The target was an EthD domain-containing protein.

Target sequence: MFKLITLLKRRPGMTREAFRDHYESRHRLIGEKYLTGFADHYVRRYVEPLPGGGEPGHDVIMEIWLPDRARFEALMRRLAEPEAAAEIAEDEERLFDRAATLTFTVSEVASVMN

Starting antibody Fv, with VH and VL each numbered sequentially: VH: QVQLQESGPGLVKPSETLSLTCTVSGFFDYSFYYHWVRQAPGKGLEWLGVIAITGFKEYNTPFTSRLTISVDTSKNQFSLKLSSVTAADTAVYYCARGLYYPLDHWGQGTLVTVSS VL: EIVLTQSPDFQSVTPKEKVTITCRASQSIGKFLHWYQQKPDQSPKLLIKHASTLMSGIPSRFSGSGSGTDFTLTINSLEAEDAATYYCQQSVEFPLTFGQGTKLEIK

Here is the predicted structure of the unmutated complex.
């Protein structure tokens, strides 16, 4: 299981509400278009600070889950197609502060509770 | 603000391998693609190939047998090796970054001369 | 492979005049055309992406237009600092290709 994690920040001058509205009404649909048939999960986790917390560095934790390396590689080839790349990048410019974007994979260790 | 800097020998003998490294200041990210472009003296731009940290790569057709592009994210570097060089491979070699394919950041370029 | 043909190859221009450079693709490339400026002894600089999107920090006298096979870079009121070679580049398919370049000089 590959879990691809992306930390995202809204572009300067954008409200959290405008950001979420655009992401869910437009960018999400572009994401679904290219991820359907590849990803098992596509999740946007909007950061909600706890009372007394500082300003968060990012607005969204976005997750894409893939069953194995072969599917991850196939997705990467699809996203590298010039037409796909242009559509995704064009909408990302309307939405994200790209200098703040971080993408990585994780290894998971879980505790048994109870 | 990303910066790219080419490094490597400026003189290579015919039939040997041209080897260049591009050092990238800043994070490598899945959405950034790293390219090599060359320019022979007095000539236009020629795209050589591209690599992403995902392992995706593509080479210009005439170079598929001689060219290897690689990336080392632990060193913030990507590299070019061009084997069996001739005088026709004399050029300024640029590394560049794009959000995929528009190349929004370029290195300063390094002249490589192939001479016996 | 997609061939990009620029016109003219060379143009000598008076400051403050309007300059038009064309790029023609051998097949339709949609809007996937990008324009670069290269001054003497410098690396290329991306001016315009996707036919008409002006990059941050590029003067508004630069504009791009076109789609399909015919594209135009326009410099409204040329400045002396705009003396350079200009290249178009397509990104619709591999290999990525550049036009042969258009050299602008100041009269």
């Amino acid at each position: 299981m590959f879990k691809l994690i992306t930390l995202l920040k809204r572009r300067p001058g954008m409200t959290r509400e405008a950001f979420r509205d655009h992401y869910e009404s437009r960018h999400r649909l572009i994401g679904e278009k290219y991820l359907t048939g590849f990803a098992d999960h596509y999740v946007r986790r909007y950061v909600e600070p706890l009372p007394g917390g500082g300003e968060p560095g990012h607005d969204v934790i976005m997750e894409i889950w893939l069953p194995d390396r072969a599917r991850f590689e196939a997705l990467m080839r699809r996203l590298a197609e010039p037409e796909a790349a242009a559509e995704i990048a064009e909408d990302e410019e309307r939405l994200f502060d790209r200098a703040a974007t971080l993408t990585f994979t994780v290894s998971e260790v879980a505790s048994v509770m109870n | 603000q990303v910066q790219l800097q080419e490094s490597g020998p400026g003189l290579v003998k015919p039939s040997e391998t041209l080897s260049l490294t591009c050092t990238v200041s800043g994070f490598f990210d899945y959405s950034f693609y790293y390219h090599w472009v060359r320019q022979a003296p007095g000539k236009g731009l020629e795209w050589l190939g591209v690599i992403a940290i995902t392992g995706f790569k593509e080479y210009n057709t005439p170079f598929t047998s001689r060219l290897t592009i690689s990336v080392d994210t632990s060193k913030n570097q990507f590299s070019l090796k061009l084997s069996s060089v001739t005088a026709a491979d004399t050029a300024v070699y640029y590394c560049a970054r794009g959000l995929y394919y528009p190349l929004d950041h370029w290195g300063q370029g390094t002249l490589v001369t192939v001479s016996s | 492979e997609i061939v990009l043909t620029q016109s003219p190859d060379f143009q000598s221009v008076t400051p403050k005049e309007k300059v038009t450079i064309t790029c023609r693709a051998s097949q339709s490339i949609g809007k996937f055309l990008h324009w670069y400026q290269q001054k003497p002894d410098q690396s290329p600089k991306l001016l315009i992406k996707h036919a008409s999107t002006l990059m941050s920090g590029i003067p508004s006298r630069f504009s791009g237009s076109g789609s399909g096979t015919d594209f135009t870079l326009t410099i409204n009121s040329l400045e002396a600092e705009d003396a350079a070679t200009y290249y178009c580049q397509q990104s619709v398919e591999f290999p990525l290709t550049f036009g042969q370049g258009t050299k602008l000089e100041i009269k």

All the structures and binding outcomes described here were computed, and none was measured.

## Step 1: VH position 29

D to G at VH position 29 was predicted to be harmful. This CDR-H1 aspartate had only grazed target T101 and T103, and the variant could not be placed reliably. Such light contact hardly explained the loss, though glycine may have loosened the loop. The starting design remained the incumbent.

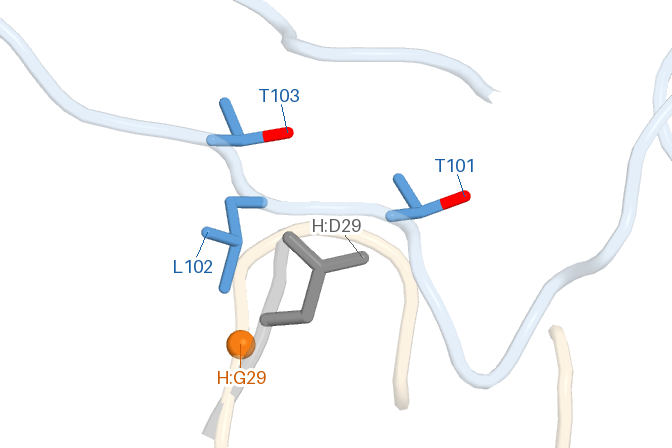
D to G at VH position 29, overlaid on the earlier pose, with the old side chain gray, the new residue orange and target T101, L102 and T103 blue. These views use one predicted model apiece and draw its polar contacts as dashes; the text follows the consensus of the predictions, so the two can differ.

## Step 2: VH position 33

Y to I at VH position 33 came out behind in the prediction and was dropped. The tyrosine had rested against target A80, whereas the isoleucine variant had no dependable pose. A shorter, branched side chain probably could not cover that small helical residue as the ring had.

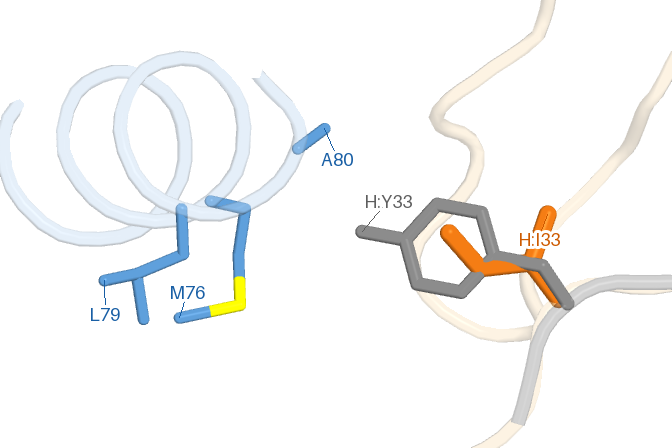
Y to I at VH position 33, overlaid on the earlier pose beside target M76, L79 and A80.

## Step 3: VH position 100 and VL position 30

Y to S at VH position 100, with G to K at VL position 30, ranked far better, and the pair was carried forward. In CDR-H3, serine kept the tyrosine's contact with target A85, although neighbouring VH L99 lost its packing against target A89. In CDR-L1, where glycine had made no lasting contact, lysine lay against target E83 and formed a salt bridge with it. The new charge pair, reduced crowding against the helix, or both could have supplied the gain.

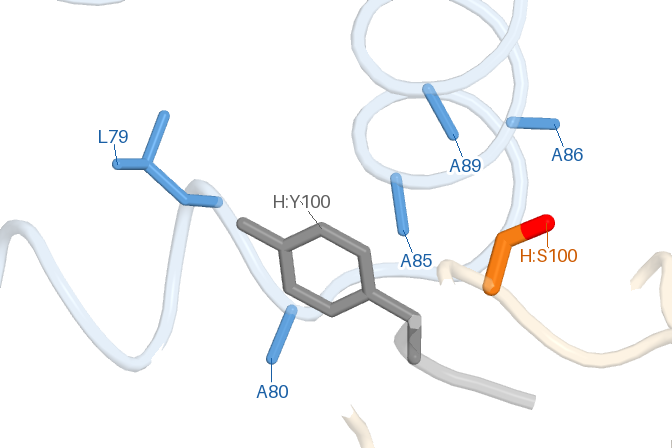
Y to S at VH position 100, with target L79, A80, A85, A86 and A89.

## Step 4: VH positions 56 and 99

F to Q at VH position 56 and L to T at VH position 99 together ranked far worse, so the incumbent stood. VH F56 had covered target R77 and A80, while VH L99 had leaned on target E93 and R98. Both mutations replaced hydrophobic surface with polar groups, but the variant's placement was uncertain and their effects could not be separated.

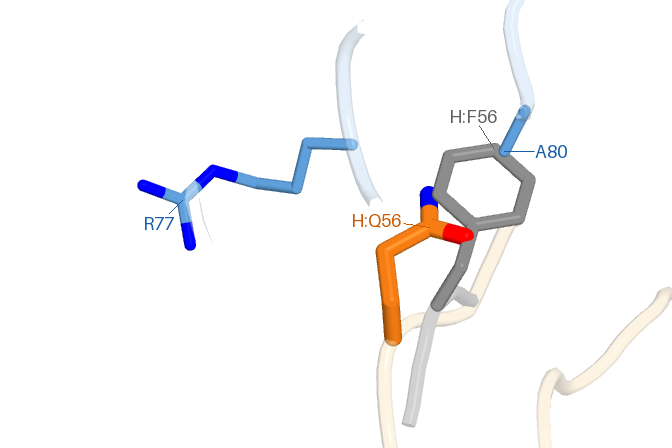
F to Q at VH position 56, near target R77 and A80.

## Step 5: VH position 101 and VL position 30

Combining Y to F at VH position 101 with K to R at VL position 30 was expected to hurt, and neither was kept. Phenylalanine still touched target A80 and A85 but lost the tyrosine's hydrogen bond to the A80 backbone and its packing against P82. Arginine preserved the salt bridge to target E83 without the lysine's packing. The missing hydrogen bond was a plausible cause, though not an isolated one.

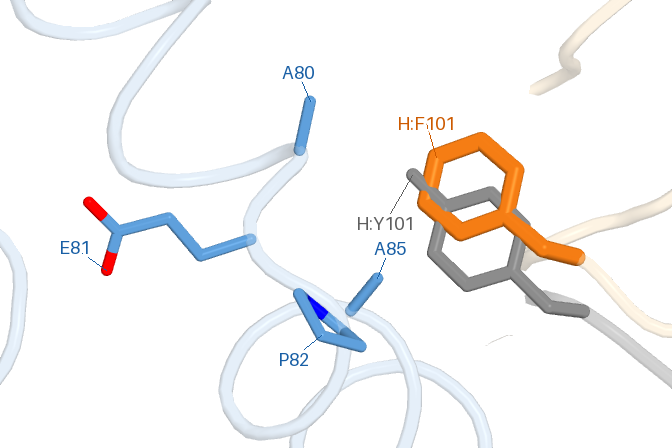
Y to F at VH position 101, with target A80, E81, P82 and A85.

## Step 6: VL position 92

V to K at VL position 92 came out ahead in the prediction and joined the incumbent. The CDR-L3 valine had merely brushed target P82, whereas lysine reached target E83, packing against it and forming a salt bridge. A long, positive side chain evidently suited this acidic spot, even with VL K30 already beside it.

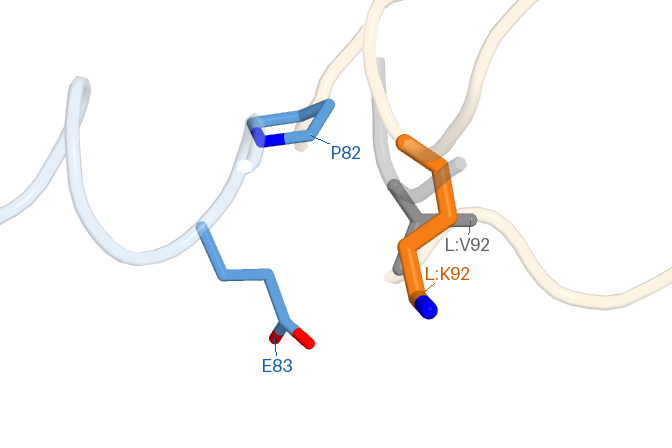
V to K at VL position 92, beside target P82 and E83.

## Step 7: VH position 58

E to D at VH position 58 was predicted to be harmless but no improvement, so the incumbent kept glutamate. Neither acid held a consistent contact with the target, which probably explained why shortening the side chain mattered so little.

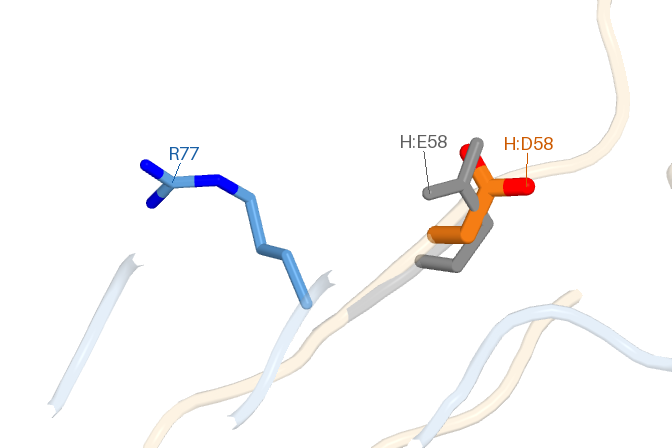
E to D at VH position 58, shown with target R77.

## Step 8: VH position 99 and VL position 91

L to N at VH position 99, paired with S to R at VL position 91, fell far behind in the prediction and was discarded. Asparagine traded the leucine's packing against target R98 for a hydrogen bond. Where serine had skimmed target P82, arginine hydrogen-bonded to that residue's backbone and lay against target A86. These added contacts did not explain the result, though burying polar groups or fitting a large arginine may have been costly.

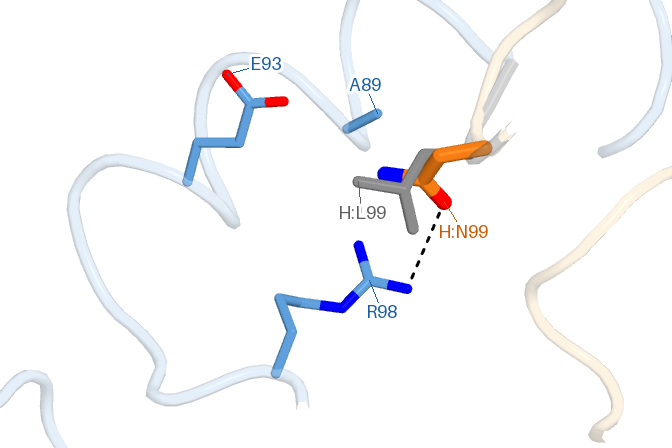
L to N at VH position 99, with target A89, E93 and R98.

## Step 9: VH position 30 and VL position 32

With Y to H at VH position 30 and F to Y at VL position 32, the design ranked about level, and the incumbent stayed. Histidine kept the packing against target T103, on a strand, and added a hydrogen bond to it. The VL tyrosine covered target E83 and A86 as phenylalanine had. Both sites seemed to tolerate another ring, with no net reward for the added polar groups.

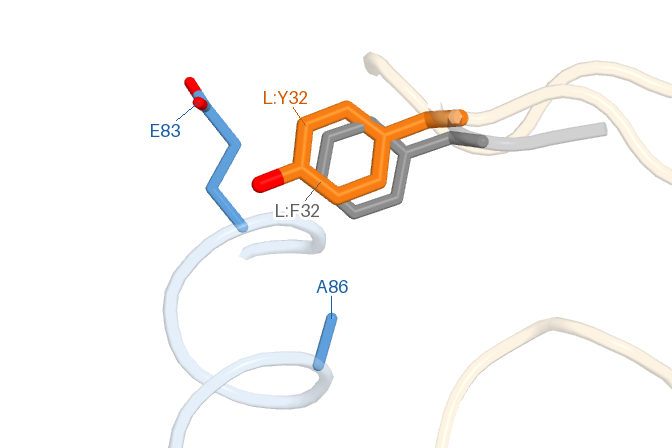
F to Y at VL position 32, beside target E83 and A86.

## Step 10: VH positions 99 and 101

L to Q at VH position 99 plus Y to W at VH position 101 was predicted to be very harmful, and both were set aside. Glutamine retained contact with target R98 and added a hydrogen bond. Tryptophan kept the packing and backbone hydrogen bond at target A80 but gave up P82 and A85. Elsewhere, packing was lost between VH F27 and target A99, and between VL K92 and target E83, suggesting that the pair had disturbed the wider fit.

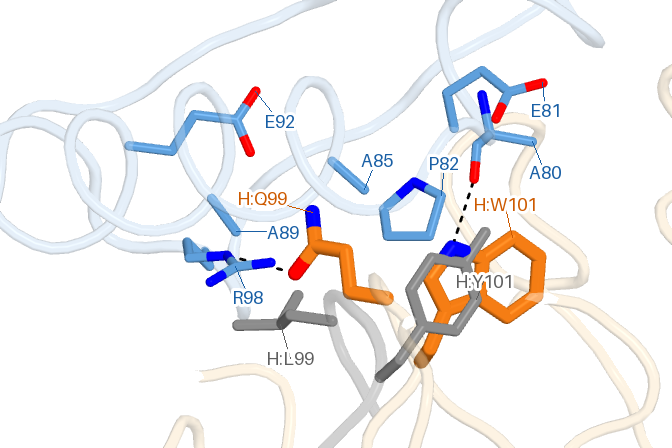
Y to W at VH position 101 and L to Q at VH position 99, with target residues including A80, P82, A85 and R98.

## Step 11: VH positions 99 and 101

L to S at VH position 99 and Y to H at VH position 101 ranked far worse, leaving the incumbent unchanged. Serine made only glancing contact with target A85, A89, E93 and R98, the leucine's former partner. Histidine kept the backbone hydrogen bond to target A80 and the contact with P82, but no longer packed against A80 or A85. A new hydrogen bond from VH Y33 to the target L79 backbone apparently could not offset the thinner packing.

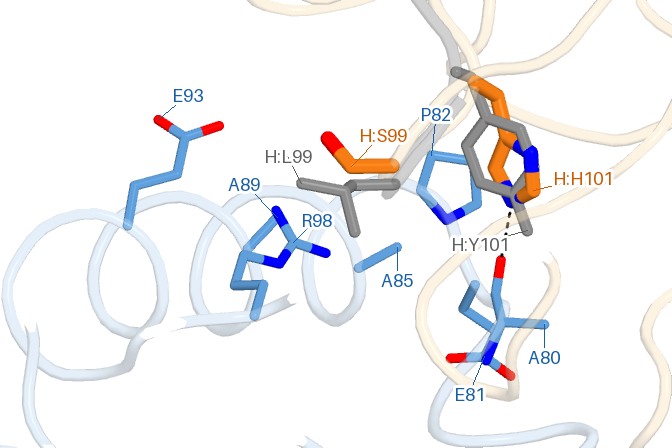
Y to H at VH position 101 and L to S at VH position 99, with target residues including A80, P82, A85 and R98.

## Step 12: VH position 99 and VL position 91

Together, L to E at VH position 99 and S to F at VL position 91 were expected to hurt badly and were not retained. Glutamate stayed against target R98 and gained a salt bridge, but it also sat near the negative charge of target E93. Phenylalanine pressed on target P82 more fully than serine had, while VH Y101 lost contact with target A85. Repulsion, crowding or both may have outweighed the new bridge.

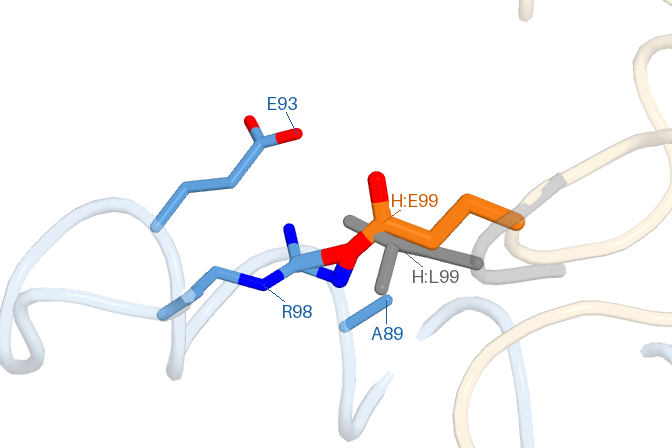
L to E at VH position 99, near target A89, E93 and R98.

## Step 13: VH position 56

F to D at VH position 56 came out far behind in the prediction, so phenylalanine stayed. Its ring had lain across target R77 and A80, and the variant yielded no trustworthy pose. An acid might seem a natural partner for arginine, but this single mutation suggested that CDR-H2 needed broad nonpolar contact here instead.

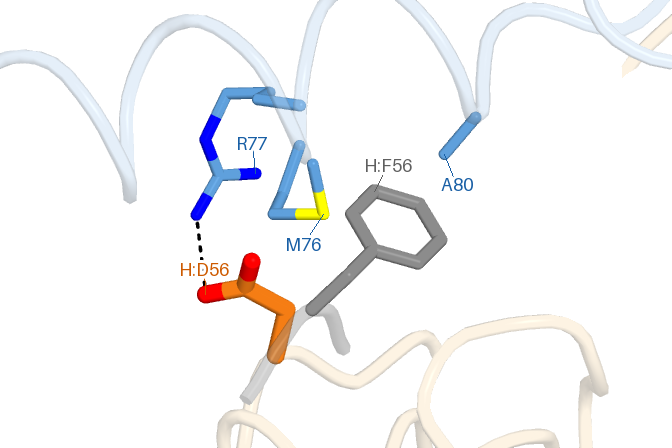
F to D at VH position 56, with target M76, R77 and A80.

## Step 14: VH positions 33 and 56

Y to T at VH position 33, combined with F to E at VH position 56, ranked far worse and was dropped. Two rings that had flanked target A80 were gone, and the complex could not be modelled with confidence. The result agreed with the earlier penalties for replacing either ring alone.

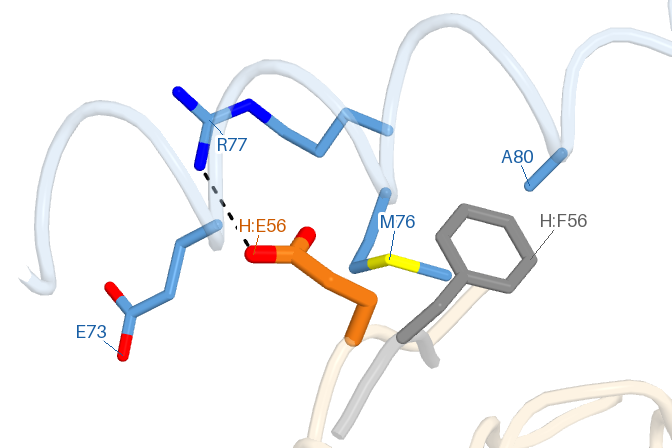
F to E at VH position 56, with target E73, M76, R77 and A80.

## Step 15: VL positions 30 and 32

K to R at VL position 30 with F to Y at VL position 32 was predicted to make no real difference, and the incumbent held. Arginine maintained the salt bridge to target E83, and tyrosine preserved the packing against target E83 and A86. This apparent tolerance of arginine pointed toward the VH mutation as the trouble in step 5, without proving it.

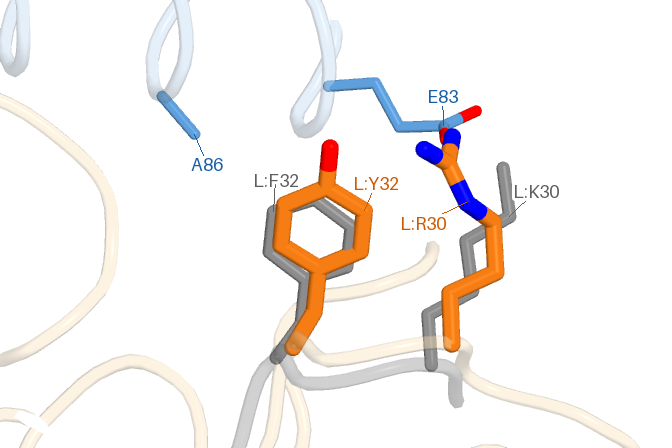
F to Y at VL position 32 and K to R at VL position 30, beside target E83 and A86.

## Step 16: VH positions 56 and 100

F to Y at VH position 56 and S to W at VH position 100 were jointly predicted to be very harmful, and neither was adopted. Tyrosine retained the contacts with target R77 and A80, while tryptophan extended the serine's contact with target A85 to L79 and A89. The contacts alone gave no reason for the drop. Crowding at VH position 100 would fit step 3, but the added hydroxyl at VH position 56 could also have contributed.

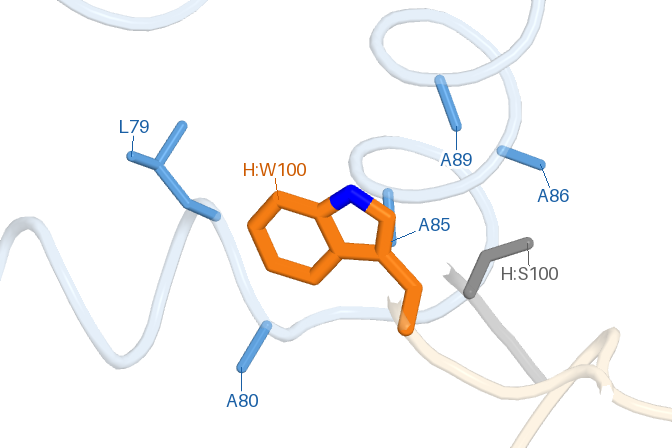
S to W at VH position 100, with target L79, A80, A85, A86 and A89.

## Step 17: VH positions 27 and 99

F to V at VH position 27, with L to A at VH position 99, was predicted to be helpful, and both entered the incumbent. Packing against target A99 and R98, respectively, dwindled to a light touch, with alanine also grazing target A85 and A89. Meanwhile VH Y33 gained contact with target A85. Smaller side chains may have let the loops settle against the helix, although neither mutation could be credited alone.

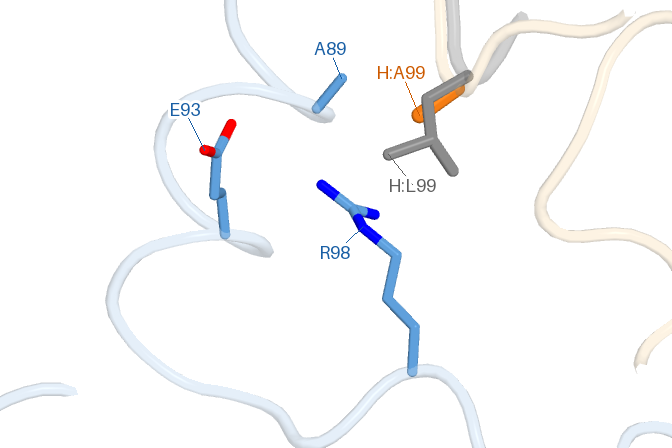
L to A at VH position 99, near target A89, E93 and R98.

## What the predictions favored

The best design came from step 17 and ranked far better than the start. It carried VH V27, A99 and S100, together with VL K30 and K92.

Final sequence: VH: QVQLQESGPGLVKPSETLSLTCTVSGVFDYSFYYHWVRQAPGKGLEWLGVIAITGFKEYNTPFTSRLTISVDTSKNQFSLKLSSVTAADTAVYYCARGASYPLDHWGQGTLVTVSS VL: EIVLTQSPDFQSVTPKEKVTITCRASQSIKKFLHWYQQKPDQSPKLLIKHASTLMSGIPSRFSGSGSGTDFTLTINSLEAEDAATYYCQQSKEFPLTFGQGTKLEIK

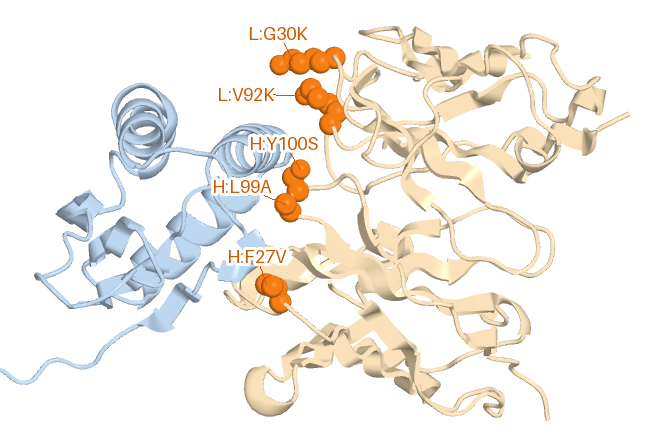
The whole final complex, with the target pale blue, the binder pale orange and side chains that differ from the start as orange spheres.

The confidently modelled interface lay mainly on the target's helices, where the predictions favored aromatic rings around the small A80 and A85. VH Y33 and Y101 covered both, with Y101 also touching target P82 and hydrogen-bonding to the A80 backbone, while VH F56 spanned target R77 and A80. Further along, VH Y30 met target T103, and VL F32 met target E83 and A86, and both sites appeared to accept a similar ring.

The target's glutamates were best matched by positive VL side chains. In the final model, VL K30 formed a salt bridge with target E83, VL K92 packed against the same residue, and VL framework K49 paired with target E90 and E93.

The predictions also favored small residues at VH positions 99 and 100, alanine and serine respectively, although that evidence came entirely from paired mutations. The clearest things to avoid were glycine at VH position 29 and loss of the ring at VH position 33 or 56. Polar residues at VH position 99, replacements for VH Y101, and bulk at VH position 100 or VL position 91 also ranked worse in the combinations tried, even when they added hydrogen bonds or a salt bridge.